The starting design is a helical minibinder of 92 residues that rests mainly its third and fourth helices against a loop-rich, largely acidic face of ferredoxin from Pteridaceae, a family of ferns. Nothing here comes from a binding experiment: every structure and effect is predicted.

Target sequence: MATLAINSIALKPMCEKNVCSFTSPGTCAAQQLSFTTSGLILGPRRSVITNASYTVKLLMPGGEEQTFEALDDEYILDTAEERGLELPSSCRSGACSACCAKLLEGEVDQSDGSFLTDAQIKDGYVLTCVAYPLTNVVLKTHLGDEVK

Starting binder: GEEEKEELIKEVEEIIKKIRELIKNYKSEEEAERLQREIYKLIDKAEDYRDELKIRRAVKNLRKVAEKYEPEDYFRILMFLERLLKALKKLN

Computed backbone of the complex, before any changes:
Amino acid sequence: MATLAINSIALKPMCEKNVCSFTSPGTCAAQQLSFTTSGLILGPRRSVITNASYTVKLLMPGGEEQTFEALDDEYILDTAEERGLELPSSCRSGACSACCAKLLEGEVDQSDGSFLTDAQIKDGYVLTCVAYPLTNVVLKTHLGDEVK
Amino acid sequence: GEEEKEELIKEVEEIIKKIRELIKNYKSEEEAERLQREIYKLIDKAEDYRDELKIRRAVKNLRKVAEKYEPEDYFRILMFLERLLKALKKLN
């Protein structure tokens, strides 16, 4: 397991969200010592984290295609990197073009970004480092040089 | 409630100020580590508002960035704190 600093180690095996009404798998102690990731399996009681999840398809140089699920509360770039993909990035704050891609299908929320002009956004350009999926999307990546 | 939200807003504003001072002045590793712990406490409090999408986004991003200790990450922490602050103020 990759060690995410604090919030992964002590933590997302933490039993903070579970009431012990027969935690389905394993024991509460096992949850504390190992990762227990899906809220679905530990089923926090009624409390619902209603993250929308969308399919992201990346069309990369050389004709390679990668598809993964992305949550509406994570940037597309971050999700891709968590899946082990290497995509271009630099500032990671929406202030440069290194992570730029082009949206071929779907919609994103990239309101956190500032580099792309309104015209570039209208043409379909997306900064994946500050873009959240709003639908299933298809993106053509590695396009930082197309936007200046 | 409203009182807890206002207290959280003030805490976010205080941490933003401390980070701006760290960026402008000499940055000691001790001060950075202390500030990182304050940020984690802030994040835990902000989790109470995670039903709001913009707050959940800011909290999630803050947690990811706070795990790192590279100098350029302070600008990103500041950016996400300002977004959290804006989202908290709009909950009114």
């Amino acid at each position: 397991m990759a060690t995410l600093a604090i919030n992964s180690i002590a933590l997302k095996p933490m039993c903070e969200k579970n009431v012990c009404s027969f935690t389905s798998p394993g024991t509460c102690a096992a949850q504390q010592l190992s990762f227990t990731t899906s809220g679905l399996i530990l089923g926090p009681r009624r409390s619902v984290i209603t993250n929308a999840s969308y399919t992201v398809k990346l069309l990369m140089p050389g004709g390679e295609e990668q598809t993964f699920e992305a949550l509406d509360d994570e940037y597309i770039l971050d999700t891709a990197e968590e899946r082990g993909l290497e995509l271009p990035s630099s500032c990671r704050s929406g202030a440069c073009s290194a992570c730029c891609a082009k949206l071929l299908e779907g919609e994103v929320d990239q309101s956190d970004g500032s580099f792309l002009t309104d015209a570039q956004i209208k043409d379909g350009y997306v900064l994946t480092c500050v873009a959240y999926p709003l639908t299933n999307v298809v993106l053509k990546t590695h396009l930082g040089d197309e936007v200046k | 409630g409203e009182e807890e939200k206002e207290e959280l807003i003030k805490e976010v504003e205080e941490i933003i100020k401390k980070i701006r001072e760290l960026i402008k002045n000499y940055k000691s590793e001790e001060e950075a580590e202390r500030l990182q712990r304050e940020i984690y406490k802030l994040i835990d409090k902000a989790e109470d508002y995670r039903d709001e999408l913009k707050i959940r986004r800011a909290v999630k991003n803050l947690r990811k960035v706070a795990e790192k200790y590279e100098p350029e990450d302070y600008f990103r922490i500041l950016m996400f704190l300002e977004r959290l602050l804006k989202a908290l103020k709009k909950l009114n």

Helix 3 of the binder forms a row of salt bridges: Arg56 with the target's Asp72 and Asp73, Arg57 with Asp109, Lys60 with Asp73 and Glu74, and Lys64 with Asp78 and Glu82. In their midst, the binder's Asn61 hydrogen bonds to the target's Tyr75 and Tyr132. From helix 4, Phe80 lies against that same Tyr75, Arg83 pairs with the target's Asp112, and Arg76 sits beside the target's Arg92. Each mutant is built on, and compared with, the best design so far, called the baseline. All mutations are in the binder.

The first mutant combines V12T and K89R, and is computed to be favorable. Position 12 in helix 1 becomes more polar and position 89 in helix 4 stays positive. Neither touches the target steadily before or after, so the contacts offer no explanation. Both mutations enter the baseline.

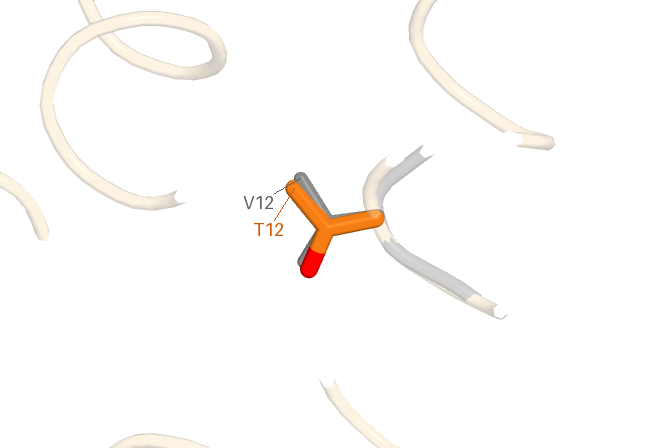
V12T, with the old binder overlaid on the new pose: old side chains are gray, new ones orange and target residues blue, though none is near enough to appear here. Here and below, any dashes link polar atoms that lie close in one sampled model; the discussion ignores those that don't recur across predictions.

E47I, R56H and R57K together bring a large predicted loss, and the model cannot place the mutant with confidence. Glu47 had no lasting contact, but Arg56 bridged the target's Asp72 and Asp73. Arg57 paired with Asp109, hydrogen bonded to the backbone of Asp72 and lay against Asp73 and Tyr132. Histidine is short and mostly neutral, and lysine lacks arginine's flat, hydrogen-bonding tip, so either substitution could be responsible.

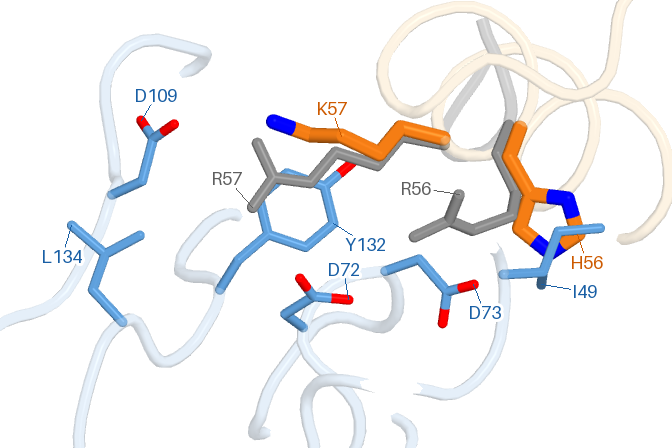
R57K and R56H, overlaid on the baseline pose near the target's Asp72, Asp73, Asp109 and Tyr132.

With D51Y and R57Y, the binder is far less likely to bind, by the model. Again no reliable pose emerges. Asp51, in the loop before helix 3, only grazed the target's Ile49. Position 57 had more to lose, since tyrosine offers packing surface but no positive charge for the target's Asp109.

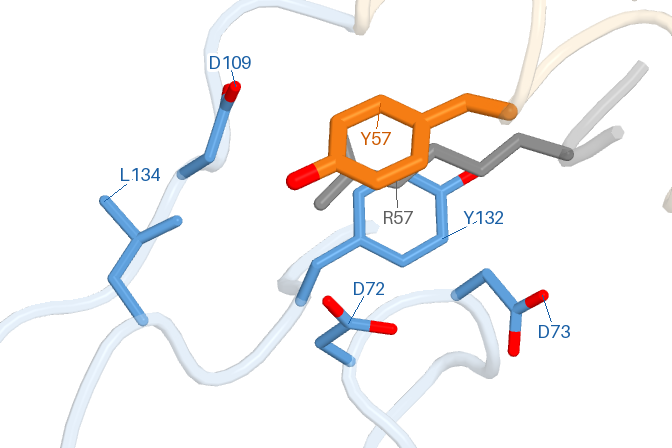
R57Y with the target's Asp72, Asp73, Asp109, Tyr132 and Leu134.

The combination of R57H, K64R and R76E is predicted to be severely damaging, leaving the pose uncertain. Arginine at 64 keeps the charge that faced the target's Asp78 and Glu82, and glutamate at 76 might in principle suit the target's Arg92. Histidine at 57, however, gives up both reach and dependable charge. The three effects cannot be separated.

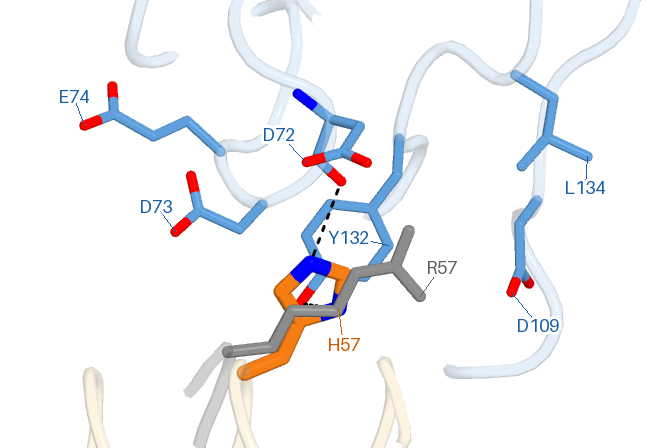
R57H among the target's Asp72, Asp73, Glu74, Asp109 and Tyr132.

Y40F, F80Q and K90E are predicted to improve binding. Only position 80 meets the target: where phenylalanine rested against Tyr75, glutamine makes a hydrogen bond to it. The binder's Asn61 also regains its bond to this tyrosine, while Arg56 loses its salt bridge to the target's Asp72. Polar partners may suit Tyr75, although the two mutations outside the interface could contribute as well. All three are kept.

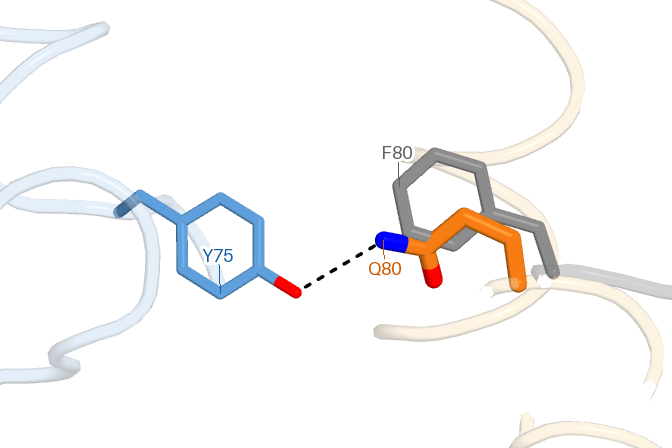
F80Q beside the target's Tyr75.

Next come K17R, Y69M and E82I, which yield a predicted gain. These sit in helix 1, the loop after helix 3 and helix 4, and none has a steady target contact in either form. The pose shifts, and the binder's Arg83 gives up a hydrogen bond to the target's Tyr75. The contacts leave the gain unexplained, but this mutant becomes the baseline.

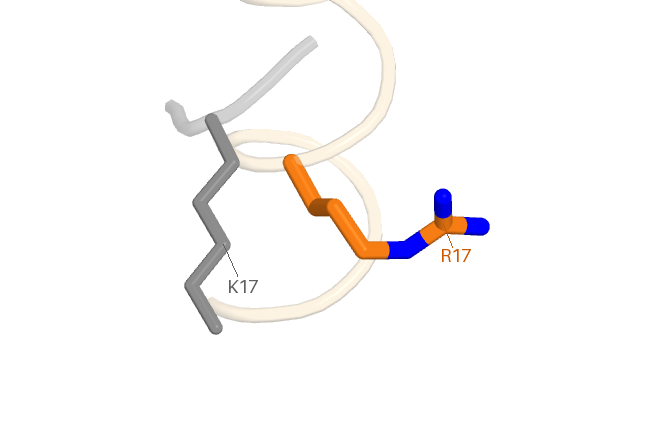
K17R, with no target residue close enough to show.

A mutant carrying E47P, D48H and R56L is computed to be strongly unfavorable. Histidine at 48 drops the salt bridge to the target's Arg46. Leucine at 56 keeps none of arginine's interactions with the target's Ile49, Asn51 and Asp73. The binder moves, and its Arg50 comes away from Ile49. The lost charge pairs are a plausible cause, and a proline may also distort helix 2.

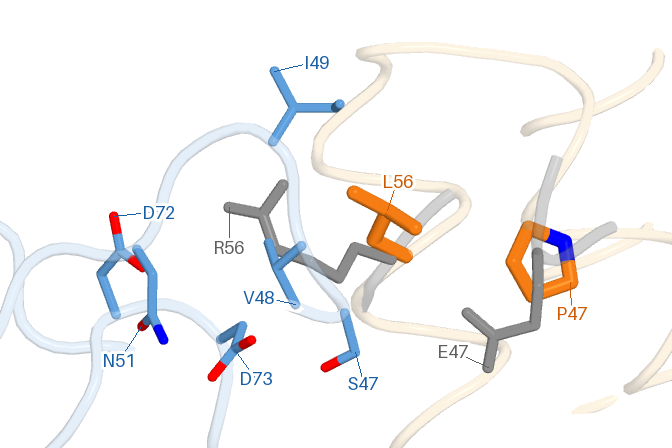
R56L and E47P near the target's Ser47, Ile49, Asn51, Asp72 and Asp73.

Y49Q, R57F and R76D are predicted to impair binding sharply, with no trustworthy pose left. Tyr49 in helix 2 was not a steady contact, while Arg76 lay against the target's Arg92. Phenylalanine at 57 can supply neither the salt bridge to the target's Asp109 nor the hydrogen bond to the Asp72 backbone, which makes it a likely contributor.

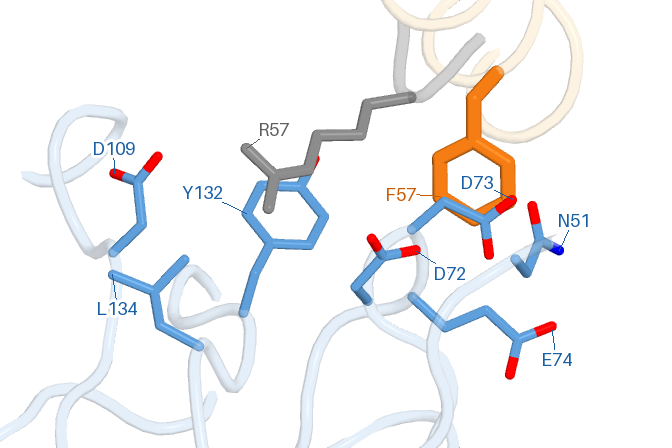
R57F, superposed on the baseline pose by the target's Asp72, Asp73, Asp109 and Tyr132.

Pairing Y49K with L53P gives a large predicted loss. Position 49 still has no steady partner, and Leu53 only brushed the target's Asp72 and Asp73, a contact that proline loses. The pose changes, with the binder's Arg50, Asp51 and Arg56 all leaving the target's Ile49. Arg56 gains a salt bridge to the target's Asp72 and Arg83 a bond to the Ser93 backbone, apparently without compensating. Proline lacks a backbone NH and may disturb helix 3 or its approach to the target.

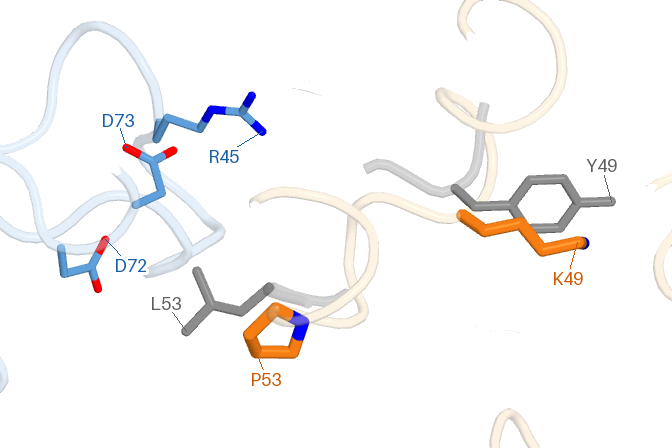
L53P and Y49K with the target's Arg45, Asp72 and Asp73.

D51A with V59A is predicted to be tolerated, with essentially no change. Alanine at 51 loses the hydrogen bond to the target's Ser47 and most of the contact with Ile49, while position 59 remains outside the interface. The binder's Arg56 recovers its bridge to the target's Asp72. The bond to Ser47 thus looks dispensable, but the baseline stays as it is.

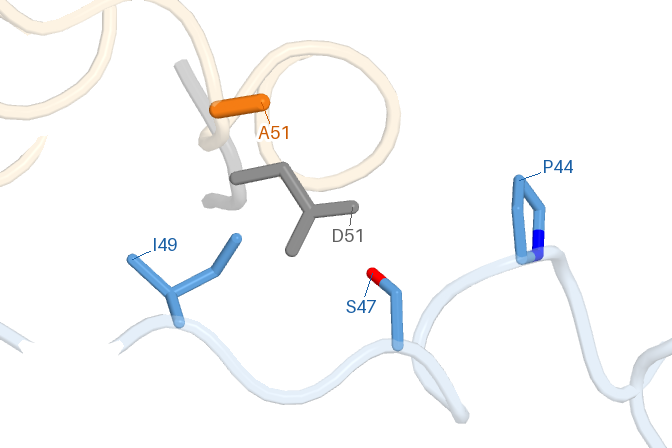
D51A next to the target's Pro44, Ser47 and Ile49.

For L53K, N61A and R83I, the computed result is highly unfavorable, and the binder has no dependable placement. Leu53 made only glancing contacts. Alanine at 61 cannot hydrogen bond to the target's Tyr75 and Tyr132, and isoleucine at 83 cannot engage the charge or backbone of the target's Asp112. Losing polar anchors on both helices probably matters, though their shares are unknown.

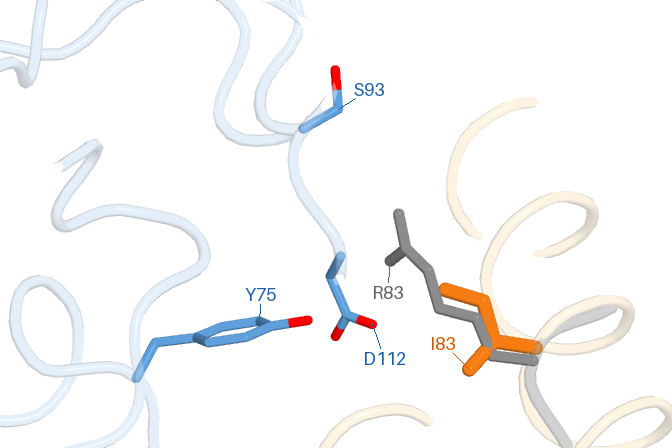
R83I, placed on the baseline pose with the target's Tyr75, Ser93 and Asp112.

L53Q and R57L make binding much less likely, by the model, which again settles on no clear pose. Glutamine replaces a marginal contact with the target's Asp72 and Asp73. Leucine puts a purely nonpolar group where arginine served both the target's Asp109 and the Asp72 backbone, and that seems the costlier exchange.

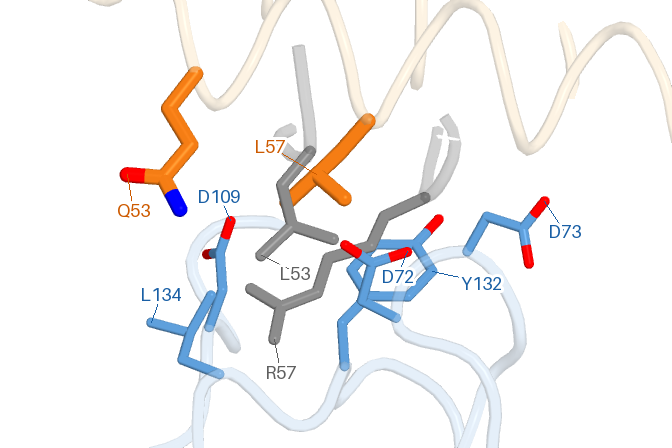
R57L and L53Q facing the target's Asp72, Asp73, Asp109 and Tyr132.

G1S, R50A and D51A are computed to be about neutral. The first residue stays clear of the target. The two alanines now merely skim the target's Ile49, and the hydrogen bond from position 51 to Ser47 is gone. This suggests that the long side chains of this binder loop add little. The mutations are not carried forward.

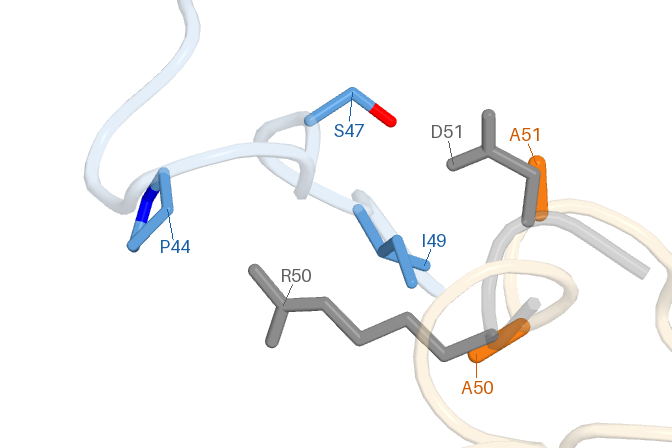
D51A and R50A beside the target's Pro44, Ser47 and Ile49.

Combining R50K, R56H and R57Y is predicted to be very damaging, and no convincing pose is found. Arg50 lay against the target's Ile49, but since alanine was tolerated there, lysine is an unlikely cause. More probably the trouble is removing both arginines that faced the target's Asp72, Asp73 and Asp109.

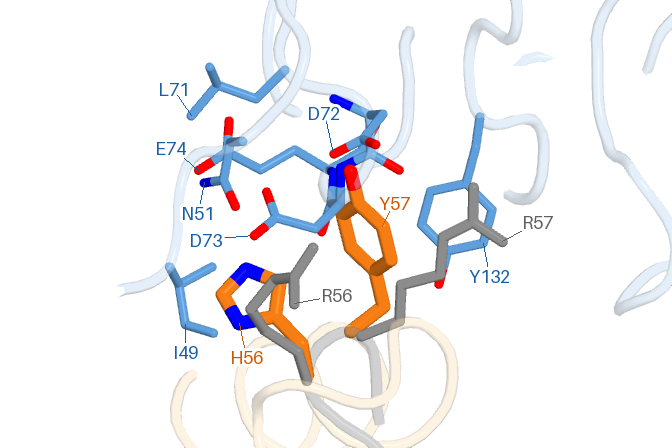
R57Y and R56H, overlaid on the baseline pose near the target's Asn51, Asp72, Asp73 and Tyr132.

E2L plus R76E produces a steep predicted loss. Position 2 has no steady contact either way. Arg76 lay against the target's Arg92 despite their shared charge, whereas glutamate hardly reaches it and forms no salt bridge. Arginine's packing may outweigh the local repulsion, or added negative charge may be unwelcome on this acidic face. An effect of E2L cannot be excluded.

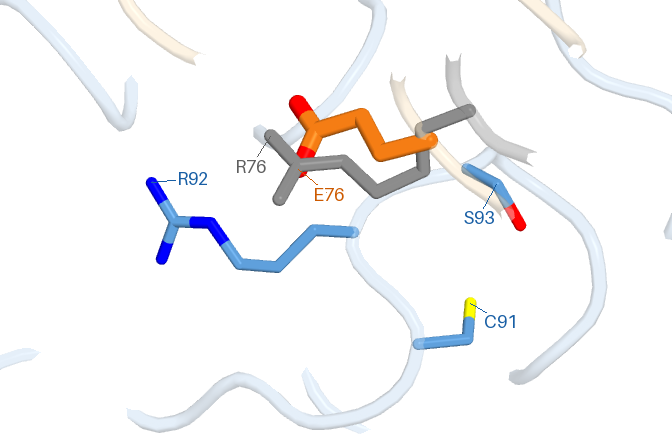
R76E by the target's Cys91, Arg92 and Ser93.

G1D, D51T and K60H are predicted to impair binding greatly. Residue 1 remains out of contact, and threonine at 51 still touches the target's Ile49 but drops the bond to Ser47, a loss tolerated earlier. Histidine at 60 keeps contact with the target's Glu74 but loses lysine's salt bridges to Asp73 and Glu74. The binder's Arg56 also loses its bridge to Asp73, and Lys64 one it had made to Glu74. This wider unravelling points to K60H as the likeliest cause.

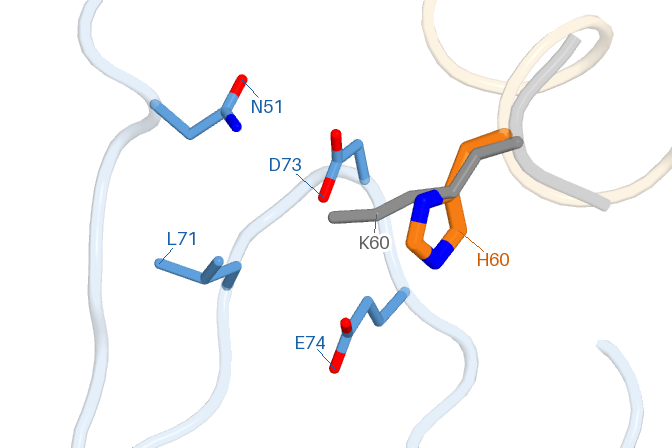
K60H with the target's Asn51, Leu71, Asp73 and Glu74.

The mutant with E2N, V59I and V65L is predicted to be advantageous. None of these positions contacts the target steadily, before or after. The pose shifts so that the binder's Arg76 hydrogen bonds to the backbone of the target's Arg92, while Asp51 stops packing against the target's Ile49 and Lys60 against Glu74. Larger nonpolar side chains in helix 3 may adjust how the bundle sits, though this is only an inference. All three mutations are retained.

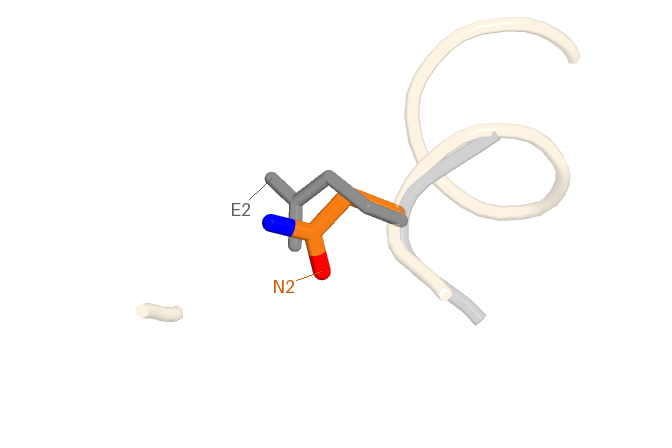
E2N, with the old binder overlaid on the new pose and no target residue within range.

That mutant is the best design overall, with a confidently modelled interface and a large predicted gain over the start. It carries E2N, V12T, K17R, Y40F, V59I, V65L, Y69M, F80Q, E82I, K89R and K90E, of which only F80Q is in steady contact with the target.

Final binder: GNEEKEELIKETEEIIRKIRELIKNYKSEEEAERLQREIFKLIDKAEDYRDELKIRRAIKNLRKLAEKMEPEDYFRILMQLIRLLKALRELN

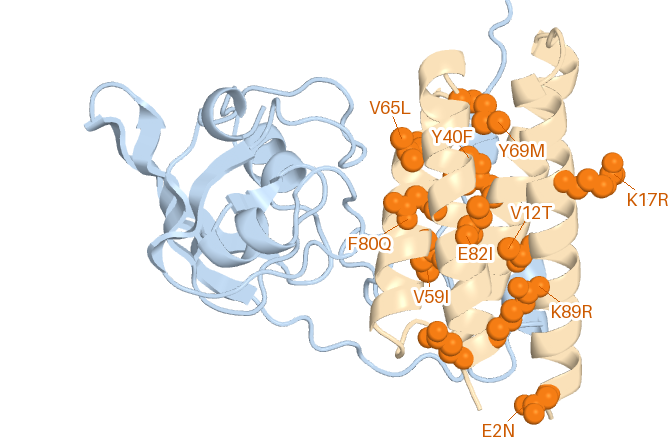
The whole final complex, with the target in pale blue, the binder in pale orange and the side chains changed from the start as orange spheres.

For this target, the predictions favor long, positively charged side chains along helix 3: Arg56 for the target's Asp72 and Asp73, Arg57 for Asp109 and the Asp72 backbone, Lys60 for Asp73 and Glu74, and Lys64 for Asp78 and Glu82. The case is strongest for Arg57. It was never changed alone, but every mutant replacing it, even with lysine, lost a well-defined pose.

Around the target's Tyr75 and Tyr132, the favored designs use neutral amides, with Asn61 bonding to both and Gln80 to Tyr75. On helix 4 they keep Arg83 against the target's Asp112 and Arg76 against Arg92, despite the like charge. The binder's Asp48 pairs with the target's Arg46 at the edge of the site, while loop positions 50 and 51 accept alanine.

The predictions argue against histidine, aromatic or aliphatic replacements for the basic residues, acidic side chains at 76, and prolines in the helices, although each was tried only alongside other mutations. They favor keeping the charged face intact and seeking gains through polar contacts at Tyr75 and changes away from the interface.